# Designing a minibinder for an NYN domain-containing protein

Let's begin with the surface our binder covers. The target is an NYN domain-containing protein from Actinomycetota, and the site spreads across helices, strands and loops, mixing hydrophobic side chains with histidines, asparagines and arginines.

Here is the target: MRSIDKISLIDHENETMGPRAQPHMYPVLNQLLTALVPGGLGHVAVGTSCGGSPIMFAANGFPGARQVFEHGTDGAERALIGYLDNHFHDAHIGELVIASGDGAFVKVAAKYKARGTKITVIANRGTLSHYLRQVADEVIYLPTDWQLTYAA

And here is our starting design, a helical minibinder of 93 residues: GLDLDKLEKELIEMVENPIPTDEEIKKGKLGKFSGDPVLLSRLFEAIMKDKKYSKKVKKLIKKLDKTTDPDKIAEIFLEYRKVQLEYVKELKQ

Folding the sequences together gives this model.
């Protein structure tokens, strides 16, 4: 059985709380997530559901991360969950970090938690699903109004 | 400004160390390189103002809209890093 210390699933569209985040917000999000999650992000996957420039913004803000993409409703969430299950369903995962408040992650979080994975959720307070908060072993909130801050 | 020397070094590393395929990931190769996201984001803004290079990037964006295959997406991002590197080299000369 393969063992992976930490996997982080980044739902940047949820974390930026808007249909089109400005390009400067992506590096800020990466820096905040990396600083606030103890030990950093480990193996990173970033999911996108909108085509065009947001895919490139994500690629620049999270360089070296595995980029996954699926069109349509909940596409980012479906792509991230599919990536996790396709590659790691038989693996022991020490910690799963979910950078999203979306309830679409409740089932996958519960599944891995039942297998011994620590579930860490990092999200904006206003977007955090009640059920996702309940399944999490740890919840970290992004700073209020972080979207107004730029990294330089 | 753009730190062109740092960008060139990081882009060469990305081109030489592409994101692993799904098969490589299943075998335990997870990749590891991470560039400076602030510099890469500023480079994107500059490249999209360049008539020649923005055209190349727009073509890659159109290719991304046609696929959800993670290995194909990674190939397109490798092409994107090569376009970025070409632009940085041209700016240095």
């Amino acid at each position: 059985m393969r063992s992976i210390d930490k996997i982080s699933l980044i739902d940047h569209e949820n974390e930026t709380m808007g249909p089109r985040a400005q390009p400067h917000m992506y590096p800020v999000l990466n820096q905040l997530l990396t600083a606030l999650v103890p030990g950093g992000l480990g193996h990173v996957a970033v999911g996108t559901s909108c085509g065009g420039s947001p895919i490139m913004f994500a690629a620049n803000g999270f360089p070296g991360a595995r980029q996954v993409f699926e069109h349509g409703t909940d596409g980012a969430e479906r792509a991230l969950i599919g990536y996790l299950d396709n590659h790691f369903h038989d693996a022991h995962i020490g910690e799963l970090v979910i950078a999203s408040g979306d309830g679409a992650f409740v089932k996958v979080a519960a599944k891995y938690k039942a297998r011994g994975t620590k579930i860490t959720v990092i999200a904006n307070r206003g977007t955090l699903s009640h059920y996702l908060r309940q399944v999490a072993d740890e919840v970290i909130y992004l700073p209020t109004d972080w979207q107004l801050t730029y990294a330089a | 400004g753009l730190d062109l020397d740092k960008l060139e070094k990081e882009l060469i590393e990305m081109v030489e160390n592409p994101i692993p395929t799904d098969e490589e990931i299943k075998k335990g190769k997870l990749g590891k390189f991470s560039g400076d996201p602030v510099l890469l984001s500023r480079l994107f803004e500059a490249i999209m103002k360049d008539k020649k290079y923005s055209k190349k990037v727009k073509k890659l964006i159109k290719k991304l809209d046609k696929t959800t295959d993670p290995d194909k997406i990674a190939e397109i991002f490798l092409e994107y890093r090569k376009v970025q590197l070409e632009y940085v080299k041209e700016l240095k000369q």

All the structures and binding effects we discuss are computed, and none is measured. Each round makes one or more substitutions in the running best and is compared with it.

1. Given F33Q, the model expects improved binding. In a binder loop, Phe33 only grazes target Pro63 and Gly64. Gln33 hydrogen-bonds to target Asn30 and rests against Val44 and Phe62, while binder Ser34 gains a backbone-to-backbone hydrogen bond with target Pro63. The amide seems to anchor the loop by finding a polar partner, and we keep it.

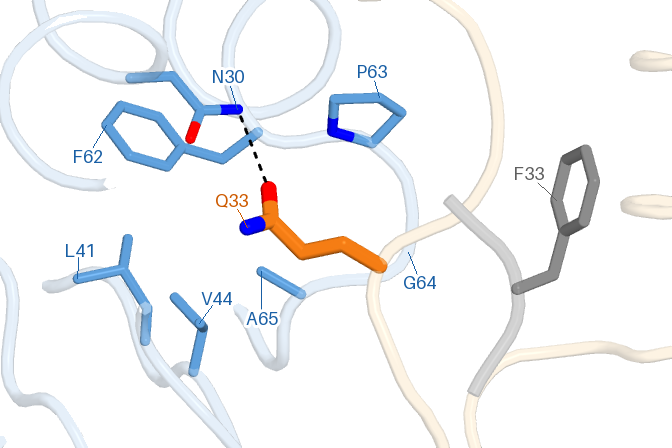
F33Q, with the old binder laid onto the new pose, shows the old side chain in gray, the new one in orange, and target residues including Asn30, Val44, Phe62 and Pro63 in blue. Here and below, any dashes link polar atoms that lie close in one sampled model; some don't hold up in repeat predictions, and the text doesn't count them.

2. When L40Y and I73F enter the running best, predicted binding declines sharply. Both helical positions touch more: Tyr40 adds target Asn60 to leucine's contact with Pro63, and Phe73 presses on target Ile55, Gln67 and Phe69, where isoleucine hardly engages. But binder Phe77 loses target Ile55 and Met56, so the added bulk may unsettle neighboring packing. We keep neither.

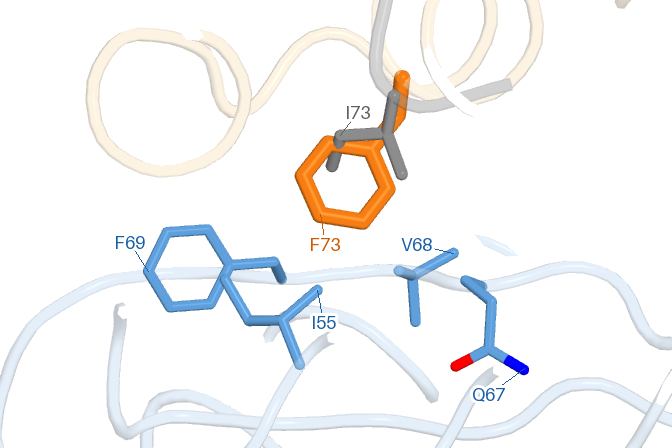
I73F is shown with target Ile55, Gln67, Val68 and Phe69.

3. R81K presumably leaves the binder on par with the running best. Arg81, in the binder's fifth helix, hydrogen-bonds to target Asn60 and the Ala59 backbone, whereas lysine merely brushes Asn60. Those bonds appear dispensable here, but with nothing gained, arginine stays.

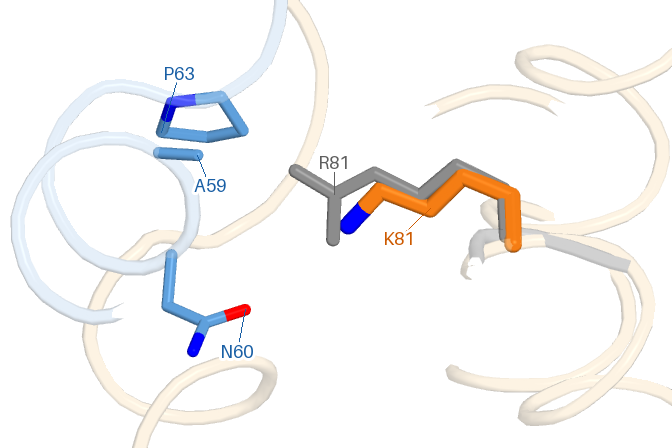
R81K appears beside target Ala59, Asn60 and Pro63.

4. The K32S variant is expected to bind more weakly than the running best. The binder's loop residue Lys32 skims target Gly64, and serine has no lasting contact. Elsewhere, binder Ile19, Ile25 and Leu30 lose packing against target Arg66, Tyr83 and Ile4, respectively. The cost may therefore be indirect, through how the loop sits. We retain lysine.

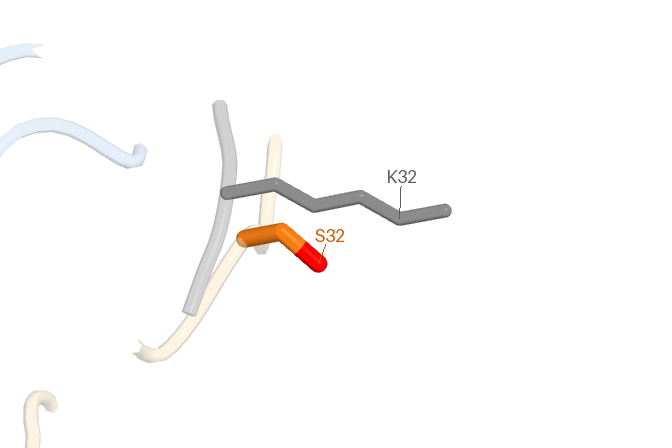
K32S is shown with no target residue near enough to draw.

5. Carrying I25E and I73T, the modelled complex appears more stable. In the binder's second helix, Ile25 lies against target Arg66, Tyr83, His87 and Phe88. Glu25 preserves the backbone hydrogen bond to target Arg2 and the aromatic packing, adding a salt bridge to Arg66 and hydrogen bonds to His43, Tyr83 and His87. A carboxylate plausibly suits this cluster of donors. In the fifth helix, Thr73 firms up a faint contact with target Phe69. Both go forward, though this round cannot divide the credit.

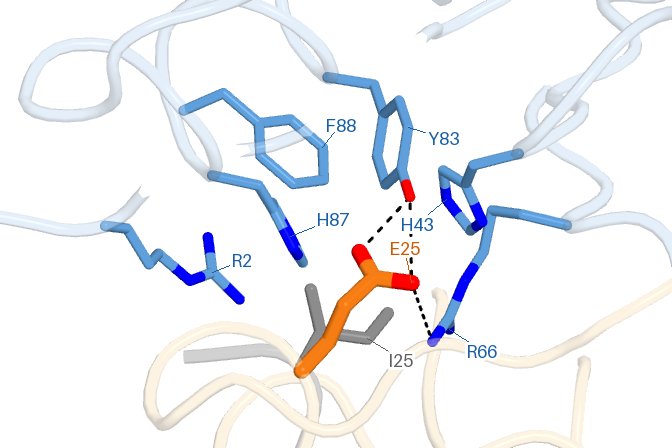
I25E sits among target Arg2, His43, Arg66, Tyr83, His87 and Phe88.

6. T73I is predicted to be binding-neutral. Restoring isoleucine trades threonine's packing against target Phe69 for glancing contacts with Gln67 and Phe69. That points to binder Glu25 as the source of the previous gain. Thr73 stays in the running best.

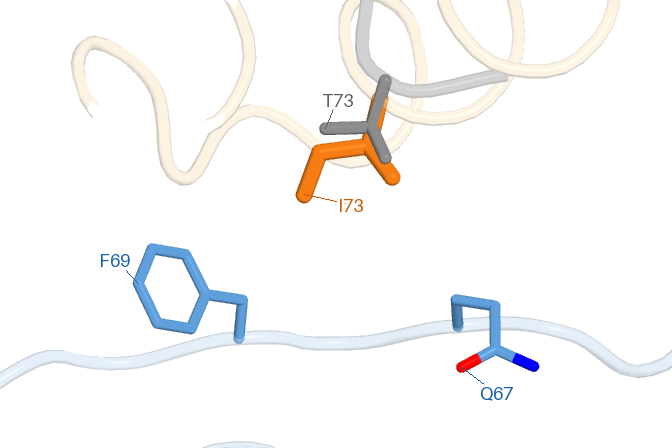
T73I is drawn with target Gln67 and Phe69.

7. Given G31Y and Y80L, the model expects essentially unaltered binding. In the binder's loop, Gly31 scarcely meets target His43, while Tyr31 leans on target Gly64. In the fifth helix, Leu80 gives up tyrosine's hydrogen bond to target Asn60 and most of its packing against Met56 and Asn60. The effects may cancel, or both may be small. Neither substitution is kept.

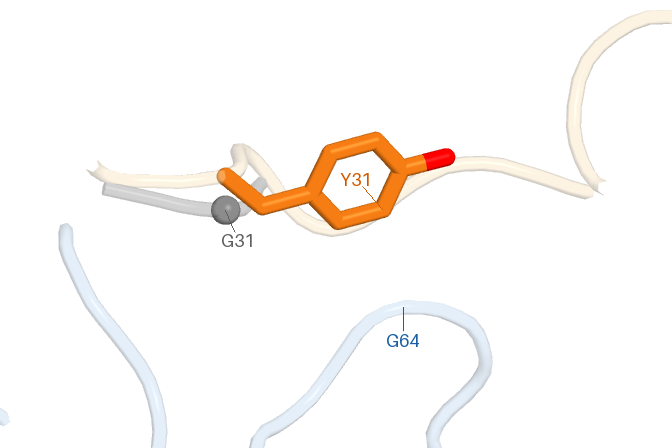
G31Y appears next to target Gly64.

8. When M14R is introduced, computed binding declines. Met14, in the binder's first helix, grazes target Pro63, and arginine touches Pro63 and Gly64 just as lightly. However, binder Ser34 loses its backbone hydrogen bond to target Pro63, which suggests that the long, charged side chain disturbs that loop. Methionine remains.

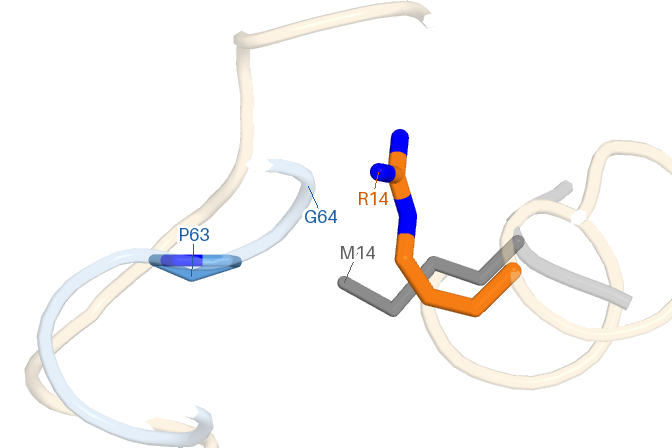
M14R is shown with target Pro63 and Gly64.

9. In predicted binding, P20I with E45R is inferior to the running best. Binder loop position 20 keeps its backbone hydrogen bond to target Arg66, but neighboring Ile19 loses target Gly64. In the third helix, Arg45 lacks even glutamate's faint contacts with target Pro23 and His24. Proline's rigidity may matter, but we cannot separate the substitutions, and we drop both.

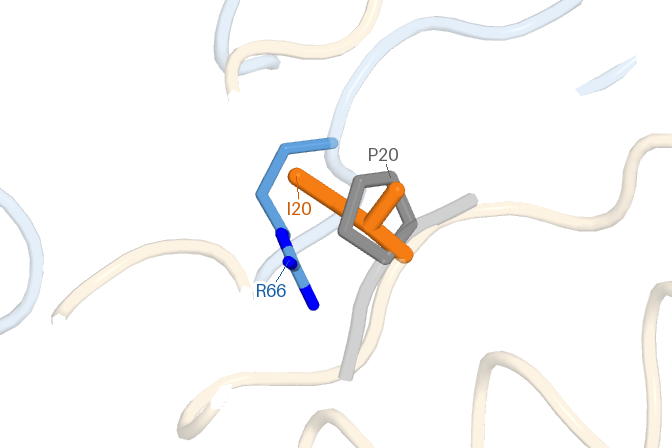
P20I is drawn beside target Arg66.

10. The variant with E25W and R81S is expected to show weaker binding. Trp25 lies against target Arg2, His87 and Phe88, but forfeits glutamate's salt bridge and side-chain hydrogen bonds. Ser81 loses arginine's bonds to target Ala59 and Asn60. Since lysine sheds those same bonds without penalty in round 3, losing Glu25 is the likelier cause. We keep neither.

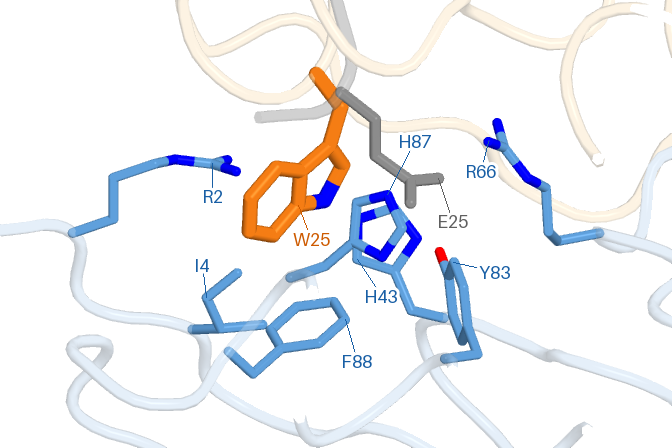
E25W sits among target residues including Arg2, His43, Arg66, His87 and Phe88.

11. Carrying D22L, the modelled complex appears more stable than the running best. Asp22, in the binder's second helix, forms a salt bridge with target Arg66 and touches His87. Leucine surrenders the bridge and settles against target Tyr83 and His87, while binder Glu25 and Lys26 lose their contacts with that histidine. With Glu25 already pairing with Arg66, covering the rings may be worth more than a second charge. We carry Leu22 forward.

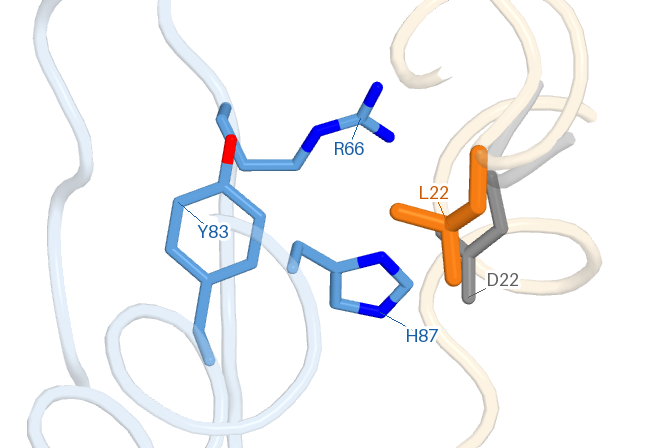
D22L appears with target Arg66, Tyr83 and His87.

12. I19T with P20D is a large predicted loss for binding. In this binder loop, Thr19 replaces packing against target Gly64 with a hydrogen bond to its backbone. Asp20 retains the backbone bond to target Arg66 and adds packing there. Yet binder Glu25 loses its hold on target His43 and Phe88. Perhaps a looser loop, or another acid near Arg66, disturbs that network. Both substitutions are dropped.

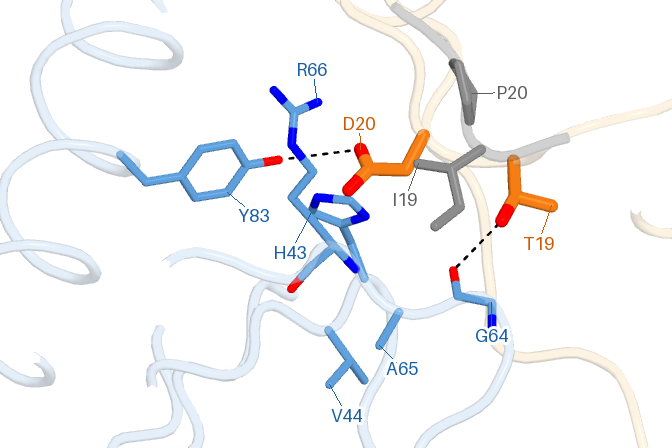
P20D and I19T are shown with target residues including His43, Gly64, Arg66 and Tyr83.

13. Given L22H, S41Y and T68H, the model expects greatly diminished binding. His22 hydrogen-bonds to target His87 but lacks leucine's contact with Tyr83. In the third helix, Tyr41 extends serine's contact with target Pro27 to Pro23 and His24. In a loop, His68 exchanges threonine's partners, target Phe69 and Glu70, for His71. Binder Leu40 and Arg81 also lose contacts with target Asn60, and binder Asp65 its bond to target His71. We cannot single out a culprit, and we keep none.

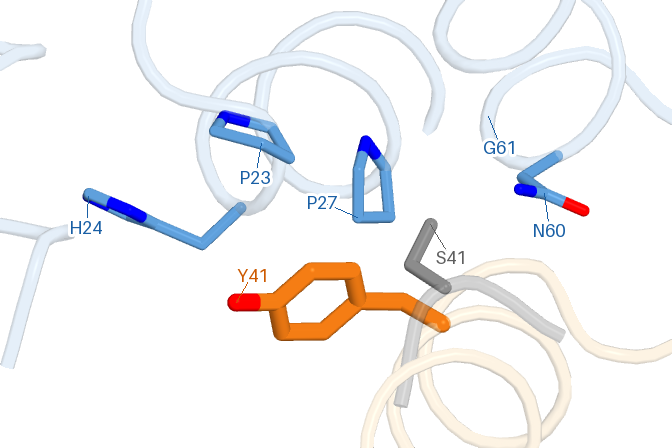
S41Y is drawn with target Pro23, His24, Pro27, Asn60 and Gly61.

14. When Q33Y, V38S and Q84N are introduced, predicted binding declines. Tyr33 rests on target Pro63, but glutamine's hydrogen bond to target Asn30 disappears, as does binder Ser34's backbone bond. Ser38 sits more firmly against target Pro27 than valine does, and Asn84 loses a marginal contact with target Asn60. Round 1 makes the aromatic ring at position 33 our leading suspect. The running best stands.

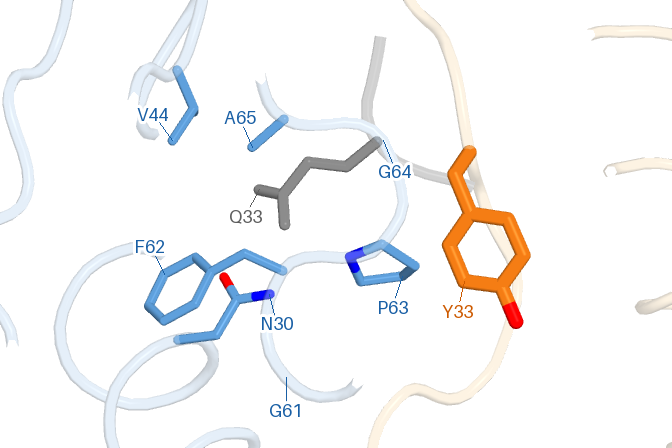
Q33Y appears among target residues including Asn30, Val44, Phe62 and Pro63.

15. For predicted binding, S41T, T73I and F77L together make the binder superior to the running best. Thr41 adds target Pro23 to serine's contact with Pro27, and position 73 remains peripheral, near target Gln67. In the fifth helix, Leu77 keeps target Ala59 and Gln67 but releases Ile55 and Met56. Binder Lys26, Ile61 and Pro70 gain packing against target His87, Ser53 and Val68, respectively, while binder Asp65 loses hydrogen bonds to target Gly52 and His71. The helices may be settling into a better fit, though no single substitution can claim it. We keep all three.

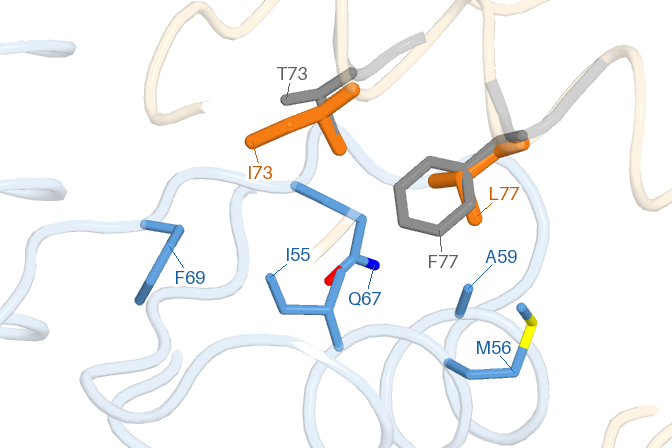
F77L and T73I are shown with target Ile55, Met56, Ala59, Gln67 and Phe69.

That brings us to the overall best, which carries D22L, I25E, F33Q, S41T and F77L, with position 73 back at isoleucine. It is predicted to bind far better than the start, through a confidently modelled interface.

Here is its sequence: GLDLDKLEKELIEMVENPIPTLEEEKKGKLGKQSGDPVLLTRLFEAIMKDKKYSKKVKKLIKKLDKTTDPDKIAEILLEYRKVQLEYVKELKQ

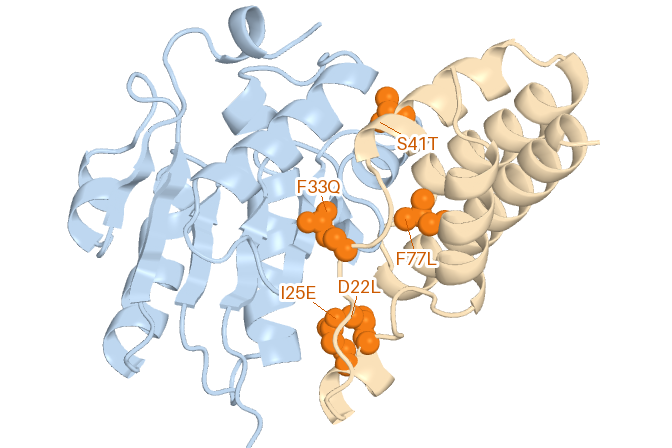
The whole final complex shows the target in pale blue, the binder in pale orange, and the side chains that differ from the start as orange spheres.

So what does this target want? The predictions favor a carboxylate at binder position 25, facing target His43, Arg66 and Tyr83, with leucine at 22 covering the nearby rings. They favor glutamine at 33, bonded to target Asn30, with the adjacent binder backbone held against target Pro63. Threonine at 41, isoleucine at 73 and leucine at 77 are favored as a set. Binder Leu30, Pro37, Phe44, Ile61 and Leu64 supply hydrophobic packing, although no round tests them.

The predictions disfavor aromatic rings at binder position 33, serine at 32 and arginine at 14. More tentatively, because those substitutions come in groups, they argue against replacing Pro20 or putting large rings at 25, 40, 41 and 73. Above all, they favor side chains that match their partners' chemistry, since touching more of the target is no guarantee of better predicted binding.